# Substitutions in a minibinder against spore coat protein GerQ

Target, GerQ from Bacillaceae (possibly a single domain): MQPSGGYLPPQGQPGQPMQPMQPGQLATAAPSPAAFLEQSYVENILRANRGKIATVYMTFTGQTQEQVFVGYIIGAGRDHIALKDVNSNKTYILLQIYLDYITFDEQITYPFPT

Starting binder, 69 residues: EVYPFDDPEMTKKVVKKFKKIAKRNGIDFDVKSEDDIEESLINFLKALLKKLGSSSLIFKIPGVVFVID

The two are predicted to dock like this:
Amino acid sequence: MQPSGGYLPPQGQPGQPMQPMQPGQLATAAPSPAAFLEQSYVENILRANRGKIATVYMTFTGQTQEQVFVGYIIGAGRDHIALKDVNSNKTYILLQIYLDYITFDEQITYPFPT
Amino acid sequence: EVYPFDDPEMTKKVVKKFKKIAKRNGIDFDVKSEDDIEESLINFLKALLKKLGSSSLIFKIPGVVFVID
């Protein structure tokens, strides 16, 4: 059982995990903040596919033309994607708020029950 | 945690984004009714995946993540 002391006011809800966890887990009538859970879906999918090459399509505010980034998935967080460019030494931290879509040239692992 | 297709303003924003992407890629996108909007979006994403020649596609909108493969 997670301790309840690590919280964010007004959390509406972690962490938790959602399910997870114990008979208790959880069922976790994921009671709380679905918005965090949605961001975790992209994060969790990308983290399950680290090392794969992805093409990330973005539109920045005020632009009509998309920007395209091709690189290895290094990781992802709640609001960003870490992508190592295939053609340079750069690692991009790409903000999900500008994200249009991501494609892969291979099947990806979907880490949630179907 | 808002389901976007219950909010008319969010729905308009989502449809506008899909129309822009459809125009960029030369794909027809048509929403026949509000009851068909999710199906229309999924069908568009399948067409986009096929047009790009990719194996998988992840698309996020507020409240929903689509994974097409």
């Amino acid at each position: 059982m997670q301790p309840s002391g690590g919280y964010l006011p007004p959390q509406g809800q972690p962490g938790q995990p959602m399910q997870p966890m114990q008979p208790g887990q959880l069922a976790t009538a994921a009671p709380s903040p679905a918005a965090f859970l949605e961001q975790s879906y992209v994060e969790n999918i990308l983290r399950a596919n680290r090392g794969k090459i992805a093409t990330v399509y973005m539109t920045f505010t005020g632009q009509t033309q998309e920007q395209v980034f091709v690189g290895y998935i290094i990781g992802a967080g709640r609001d960003h994607i870490a992508l190592k460019d295939v053609n340079s030494n750069k690692t991009y931290i790409l903000l999900q708020i500008y994200l249009d879509y991501i494609t892969f040239d291979e099947q990806i692992t979907y880490p949630f029950p179907t | 945690e808002v389901y976007p297709f219950d909010d008319p303003e969010m729905t308009k924003k989502v449809v506008k984004k899909f129309k822009k992407i459809a125009k960029r890629n030369g794909i027809d996108f048509d929403v026949k009714s509000e009851d068909d909007i999710e199906e229309s979006l999924i069908n568009f994403l399948k067409a986009l995946l096929k047009k790009l020649g990719s194996s998988s596609l992840i698309f996020k909108i507020p409240g929903v993540v689509f994974v097409i493969d």

The site centred on the GerQ strand from Asp100 to Phe104, its flanking loops and a helical patch around Val42. The binder's first strand paired with this strand, and its two helices lay over the neighbouring surface. All structures and outcomes here were computational predictions, not laboratory measurements.

Each step was compared with the working design, the best so far, which stayed unchanged unless substitutions were carried forward. Residues belong to the binder unless labelled as target or GerQ.

## Step 1: N25M/I58Y

With N25M/I58Y, the complex was predicted to be much less stable. No reliable pose emerged. Asn25, in helix 1, had only grazed target Tyr101, while Ile58, in strand 1, had paired with target Ile102 and rested against target Ile108. Tyrosine may have crowded that space, though neither substitution was isolated.

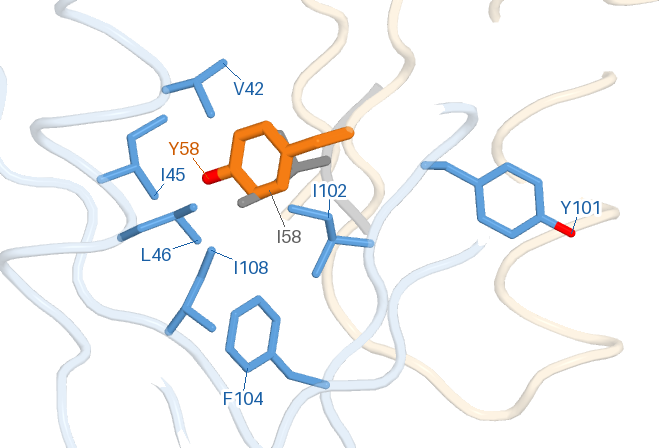
I58Y overlaid on the earlier pose near target Ile102 and Ile108, with the old side chain gray, the new orange and target residues blue. These views use one predicted model apiece and draw its polar contacts as dashes; the discussion ignores those that don't recur across predictions.

## Step 2: E1D/L52A

Once E1D/L52A was made, modelled binding was poorer. Ala52, in helix 2, lost leucine's contact with target Tyr101, and the N-terminal Asp1 sat near the like charge of target Glu38. Either could have outweighed a new backbone hydrogen bond from Lys60 to target Asp100.

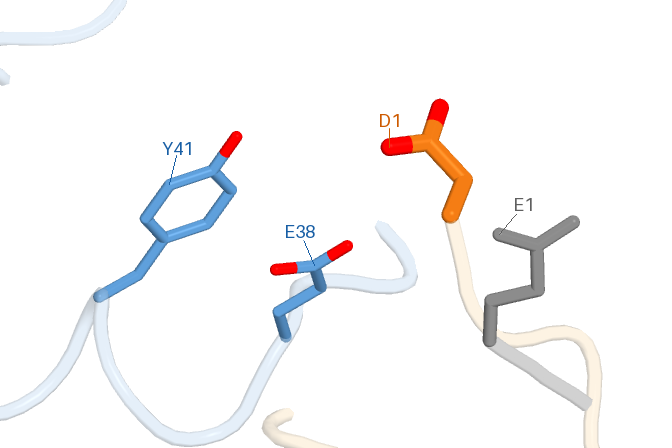
E1D near target Glu38 and Tyr41, with the old binder overlaid on the new pose.

## Step 3: I58W

The prediction flagged I58W as probably looser than the working design. The binder could not be placed with confidence. This single substitution suggested that the space beside target Ile102 and Ile108 did not suit a large aromatic ring.

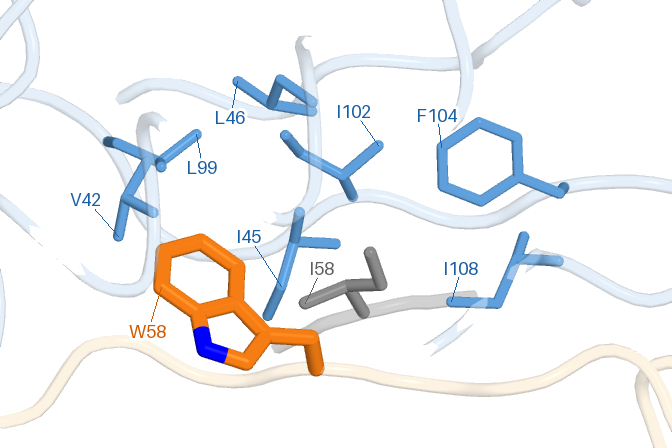
I58W among target Ile45, Ile102, Phe104 and Ile108.

## Step 4: L57Y

The L57Y variant's predicted affinity was far lower. Leu57, in strand 1, had lain against target Tyr101 and Thr103. Tyrosine gave no dependable pose, perhaps being too long and rigid for that spot.

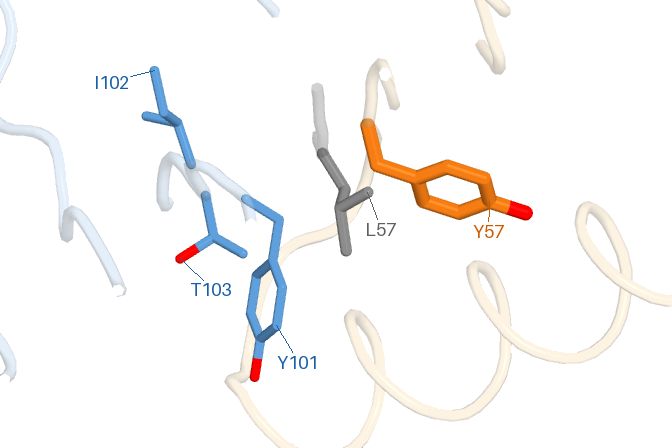
L57Y overlaid on the earlier pose beside target Tyr101 and Thr103.

## Step 5: K17A/L48V/S55Q/P62H

Weaker binding was computed for K17A/L48V/S55Q/P62H. The pose was uncertain. Lys17, in helix 1, had formed a salt bridge with target Asp100, and Leu48, in helix 2, had contacted target Tyr101. Ser55 had bonded to the target backbone, and Pro62 had brushed target Glu38. Shortening the first two plausibly hurt, but the effects were inseparable.

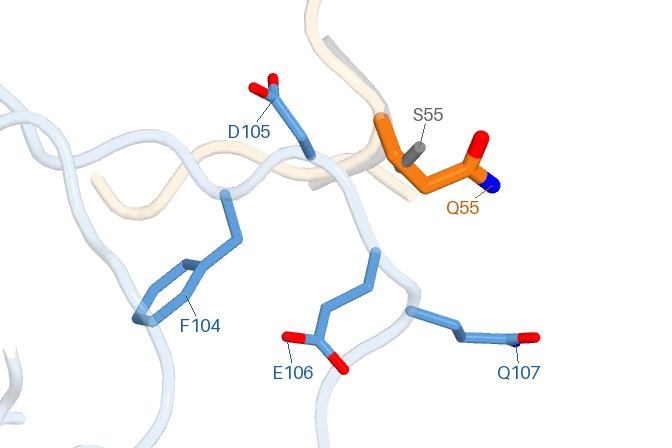
S55Q beside target Phe104, Asp105 and Glu106.

## Step 6: S55K

With S55K, the complex was predicted to be more stable. At the start of strand 1, lysine kept the backbone pairing with target Phe104 but lost a hydrogen bond to target Asp105, and the pose shifted. Its positive charge may have suited the adjacent target Asp105 and Glu106, although no salt bridge appeared. S55K was carried forward.

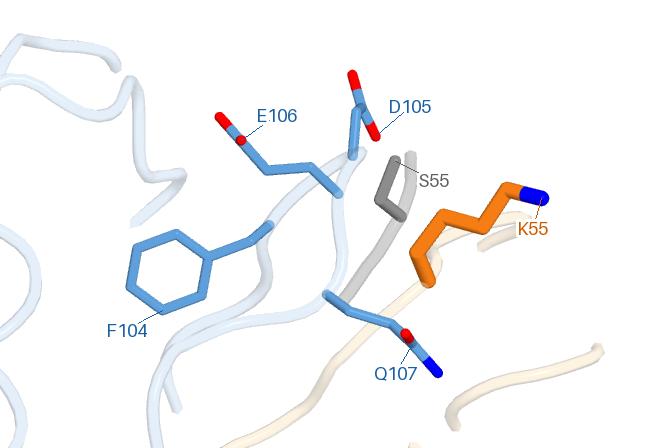
S55K alongside target Phe104, Asp105, Glu106 and Gln107.

## Step 7: L48S

Once L48S was made, expected binding was much poorer. No trustworthy pose remained. A small polar serine presumably could not replace leucine's hydrophobic cover of target Tyr101.

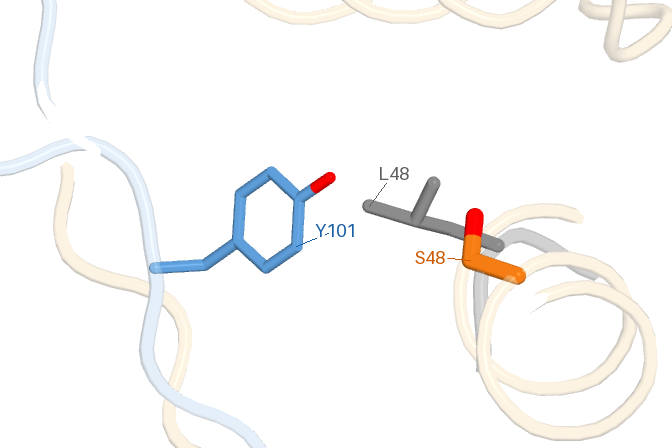
L48S next to target Tyr101.

## Step 8: E38Q/K60I

E38Q/K60I was predicted to bind more loosely than the working design. Binder position 38, in helix 2, made no lasting contact either way. In strand 1, Ile60 exchanged lysine's contact with target Val42 for one with target Leu99 and a backbone bond to target Asp100. Losing positive charge near target acids may have mattered, but the contacts did not settle it.

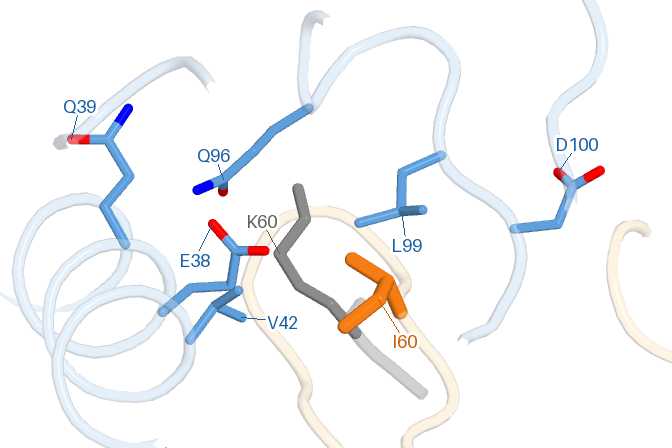
K60I near target Glu38, Val42, Leu99 and Asp100.

## Step 9: E1K/K17T

Modelled affinity for E1K/K17T was far lower. The pose could not be resolved. Glu1 had hardly reached the target, whereas Lys17 had hydrogen-bonded to the backbone of target Leu99, making the shorter threonine the likelier cause.

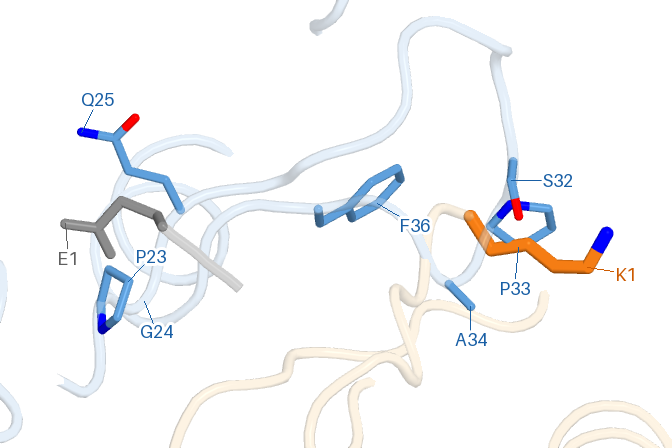
E1K overlaid on the earlier pose near target Gly24, Ser32 and Pro33.

## Step 10: L48R/V65R

Much weaker binding was computed for L48R/V65R. No reliable pose was found. Leu48 had covered target Tyr101, and Val65, in strand 2, had nestled against target Phe36, Glu38, Tyr41 and Val42. Both substitutions put a long, charged side chain at a largely hydrophobic contact, so either could have been responsible.

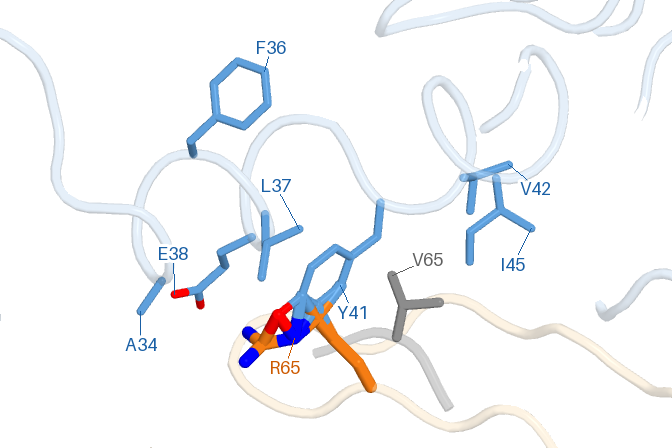
V65R among target Phe36, Glu38, Tyr41 and Val42.

## Step 11: D28P/I58V

With D28P/I58V, the modelled complex was less stable. Val58 kept the backbone pairing with target Ile102 but lost isoleucine's contacts with target Phe104 and Ile108. Loop position 28 stayed off the interface, though proline could have strained the binder's backbone.

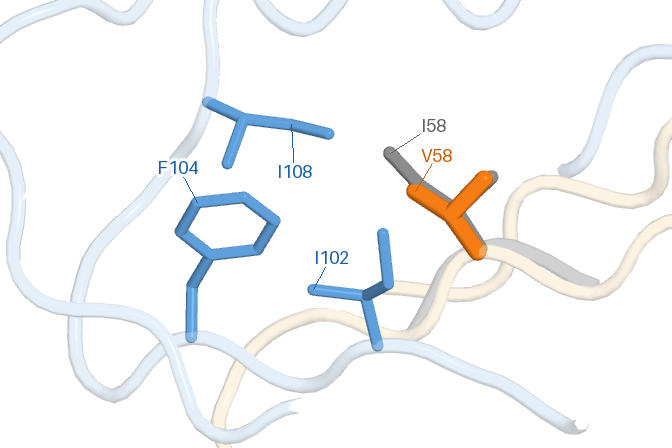
I58V near target Ile102, Phe104 and Ile108, with the old binder overlaid on the new pose.

## Step 12: E1F/R24Q

Once E1F/R24Q was made, predicted binding was far poorer. The binder's placement became uncertain. Glu1 had been marginal, but Arg24, in helix 1, had hydrogen-bonded to target Thr59 and Thr64 and formed salt bridges with target Glu66 and Asp100. Neutral glutamine could not supply those bridges, the more probable explanation.

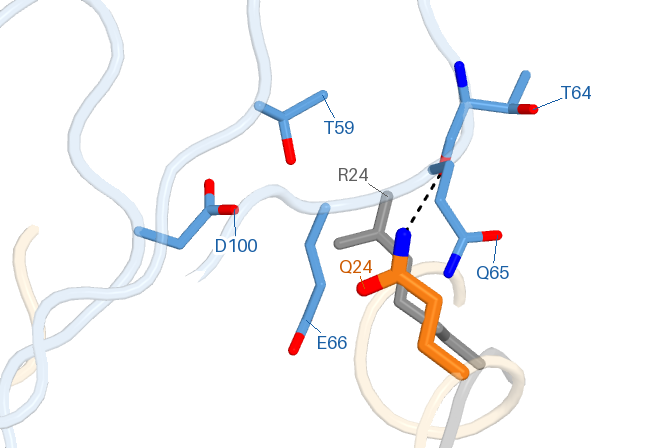
R24Q near target Thr59, Thr64, Glu66 and Asp100.

## Step 13: S56R

The prediction flagged S56R as probably much looser. Ser56, in strand 1, had fitted against target Phe104 and Ile108 and bonded to the backbones of target Phe104 and Glu106. Arginine yielded no dependable pose, suggesting too little room.

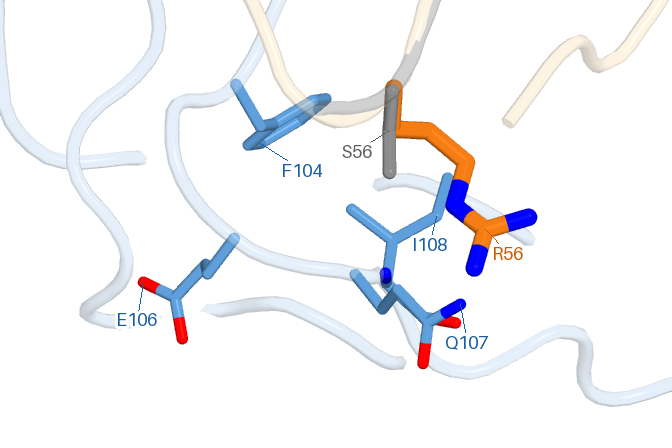
S56R overlaid on the earlier pose beside target Phe104, Glu106 and Ile108.

## Step 14: L57Y

In the Lys55 background, L57Y's predicted affinity was again far lower. The pose was once more unresolved, reinforcing the inference that tyrosine fitted badly against target Tyr101 and Thr103.

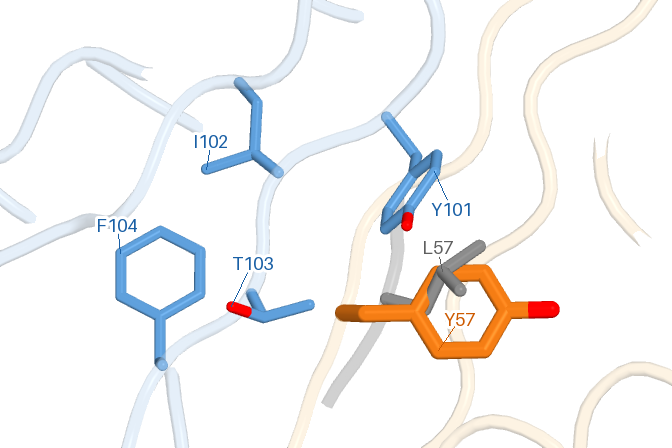
L57Y beside target Tyr101, Ile102 and Thr103.

## Step 15: E1D/L52F

Much weaker binding was computed for E1D/L52F. Asp1 made no persistent contact. Phe52 kept target Tyr101 and also reached target Tyr57 and Thr103, so the contacts did not explain the loss.

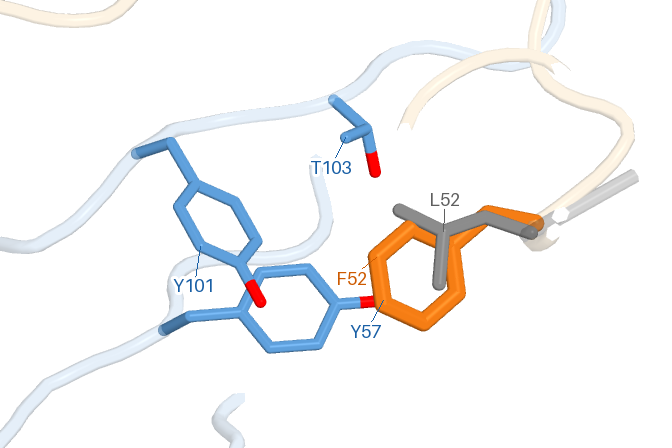
L52F against target Tyr57, Tyr101 and Thr103.

## Step 16: M10R/L57I

With M10R/L57I, the complex was expected to be far less stable. No credible pose emerged. Met10, in helix 1, had been off the interface. Target Tyr101 and Thr103 may have required leucine's particular shape at position 57, although Arg10 could instead have disturbed the fold.

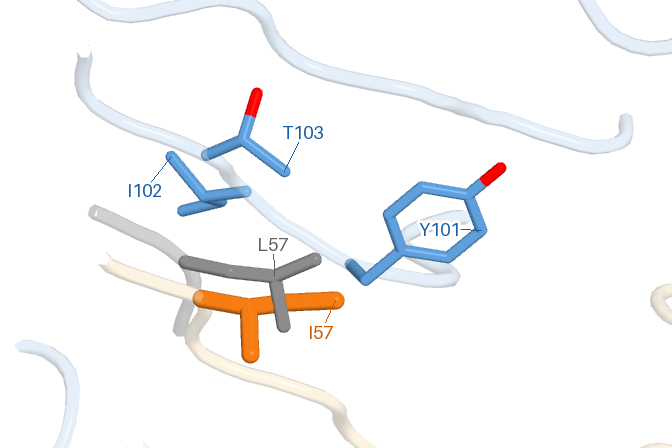
L57I beside target Tyr101 and Thr103.

## Step 17: E1Q/D69N

Once E1Q/D69N was made, predicted binding was far better. Gln1 made no lasting contact. At the C-terminus, Asp69 had only skimmed target Gln107, whereas Asn69 settled against it and hydrogen-bonded to the backbone of target Ile108. Removing two negative charges may also have helped at this acidic site. Neither substitution was isolated, and both were carried forward.

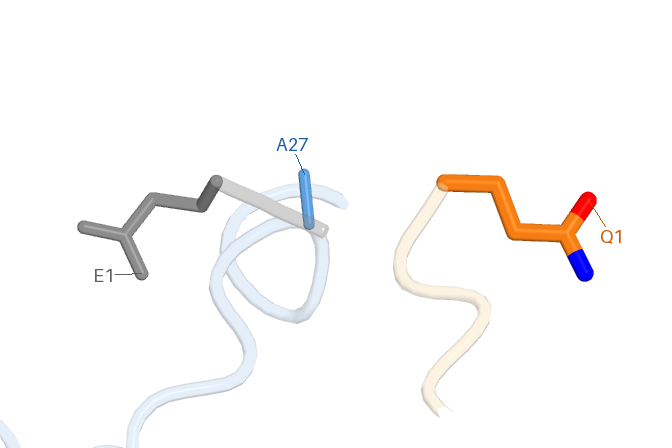
E1Q near target Ala27, with the old binder overlaid on the new pose.

## Step 18: D36E/I58V/F59M/I61A

The prediction flagged D36E/I58V/F59M/I61A as probably tighter. Glu36, in helix 2, stayed off the interface. In strand 1, Val58 retained target Ile45 and Ile102 but lost target Phe104 and Ile108, Met59 replaced phenylalanine against target Tyr101, and Ala61 still only grazed target Glu38.

Lys60 gained a backbone bond to target Asp100, so smaller neighbours may have let the strands pair more closely. Given step 11, valine could not be credited alone. All four were carried forward.

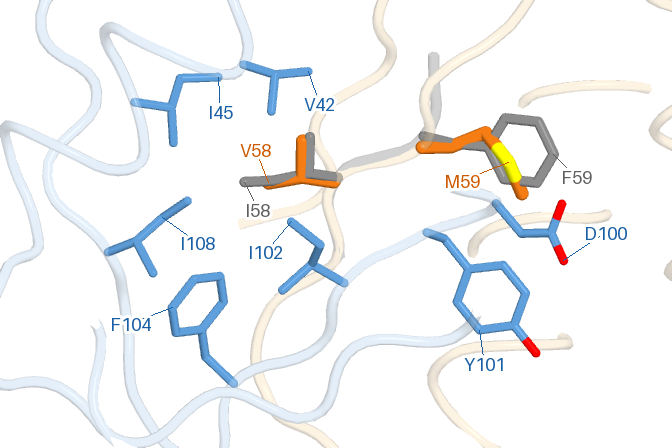
I58V/F59M near target Ile45, Tyr101, Ile102 and Phe104.

## Step 19: D7Q/L52D/S56M/K60Q

Modelled affinity for D7Q/L52D/S56M/K60Q was far lower. The pose shifted, with loop residue Gln7 remaining off the interface. Asp52 hydrogen-bonded to target Tyr57 but left target Tyr101. Met56, Gln60 and Asn69 lacked the earlier bonds to the backbones of target Glu106, of Gln96 and Asp100, and of Ile108, respectively. These losses apparently outweighed new contacts elsewhere.

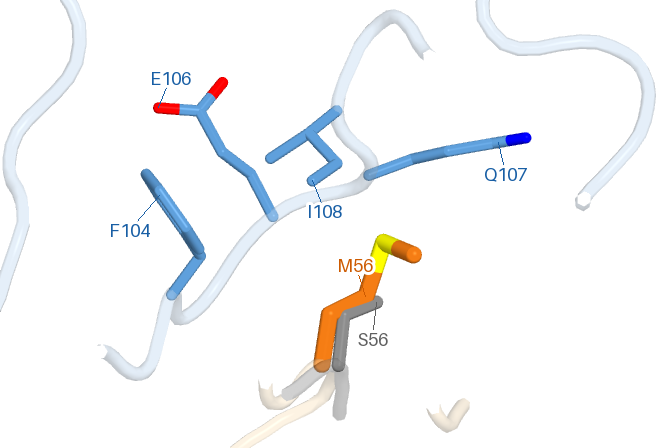
S56M near target Phe104, Gln107 and Ile108, with the old binder overlaid on the new pose.

## The resulting design

The best design came from step 18 and carried E1Q/D36E/S55K/I58V/F59M/I61A/D69N. It was predicted to bind far better than the starting binder, with a confidently modelled interface.

Its sequence: QVYPFDDPEMTKKVVKKFKKIAKRNGIDFDVKSEDEIEESLINFLKALLKKLGSKSLVMKAPGVVFVIN

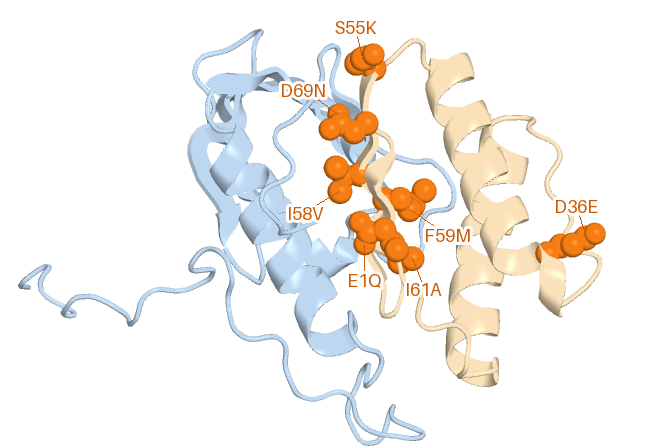
The final complex, with the target pale blue, the binder pale orange and side chains that differ from the start as orange spheres.

## What GerQ wants from a binder

The predictions favored a strand, binder positions 55 to 60, paired with target Asp100, Ile102 and Phe104. Along it they preferred a small serine at 56, leucine at 57 and a compact aliphatic residue at 58. Leu48, Leu52, Ile21 and Met59 gave target Tyr101 a hydrophobic cover, and Val65 covered target Tyr41 and Val42.

Around this core, the models favored long basic side chains: Arg24 between target Glu66 and Asp100, Lys17 and Lys60 near target Leu99 and Asp100, and Lys55 beside target Asp105 and Glu106. Neutral amides at both termini were also favored, though they were tried only as a pair.

The clearest things to avoid were arginine at 56, tyrosine at 57, tryptophan at 58 and serine at 48. Evidence from combined substitutions also argued against replacing Leu52, charging the hydrophobic contacts, or removing the basic residues at 17, 24 and 60.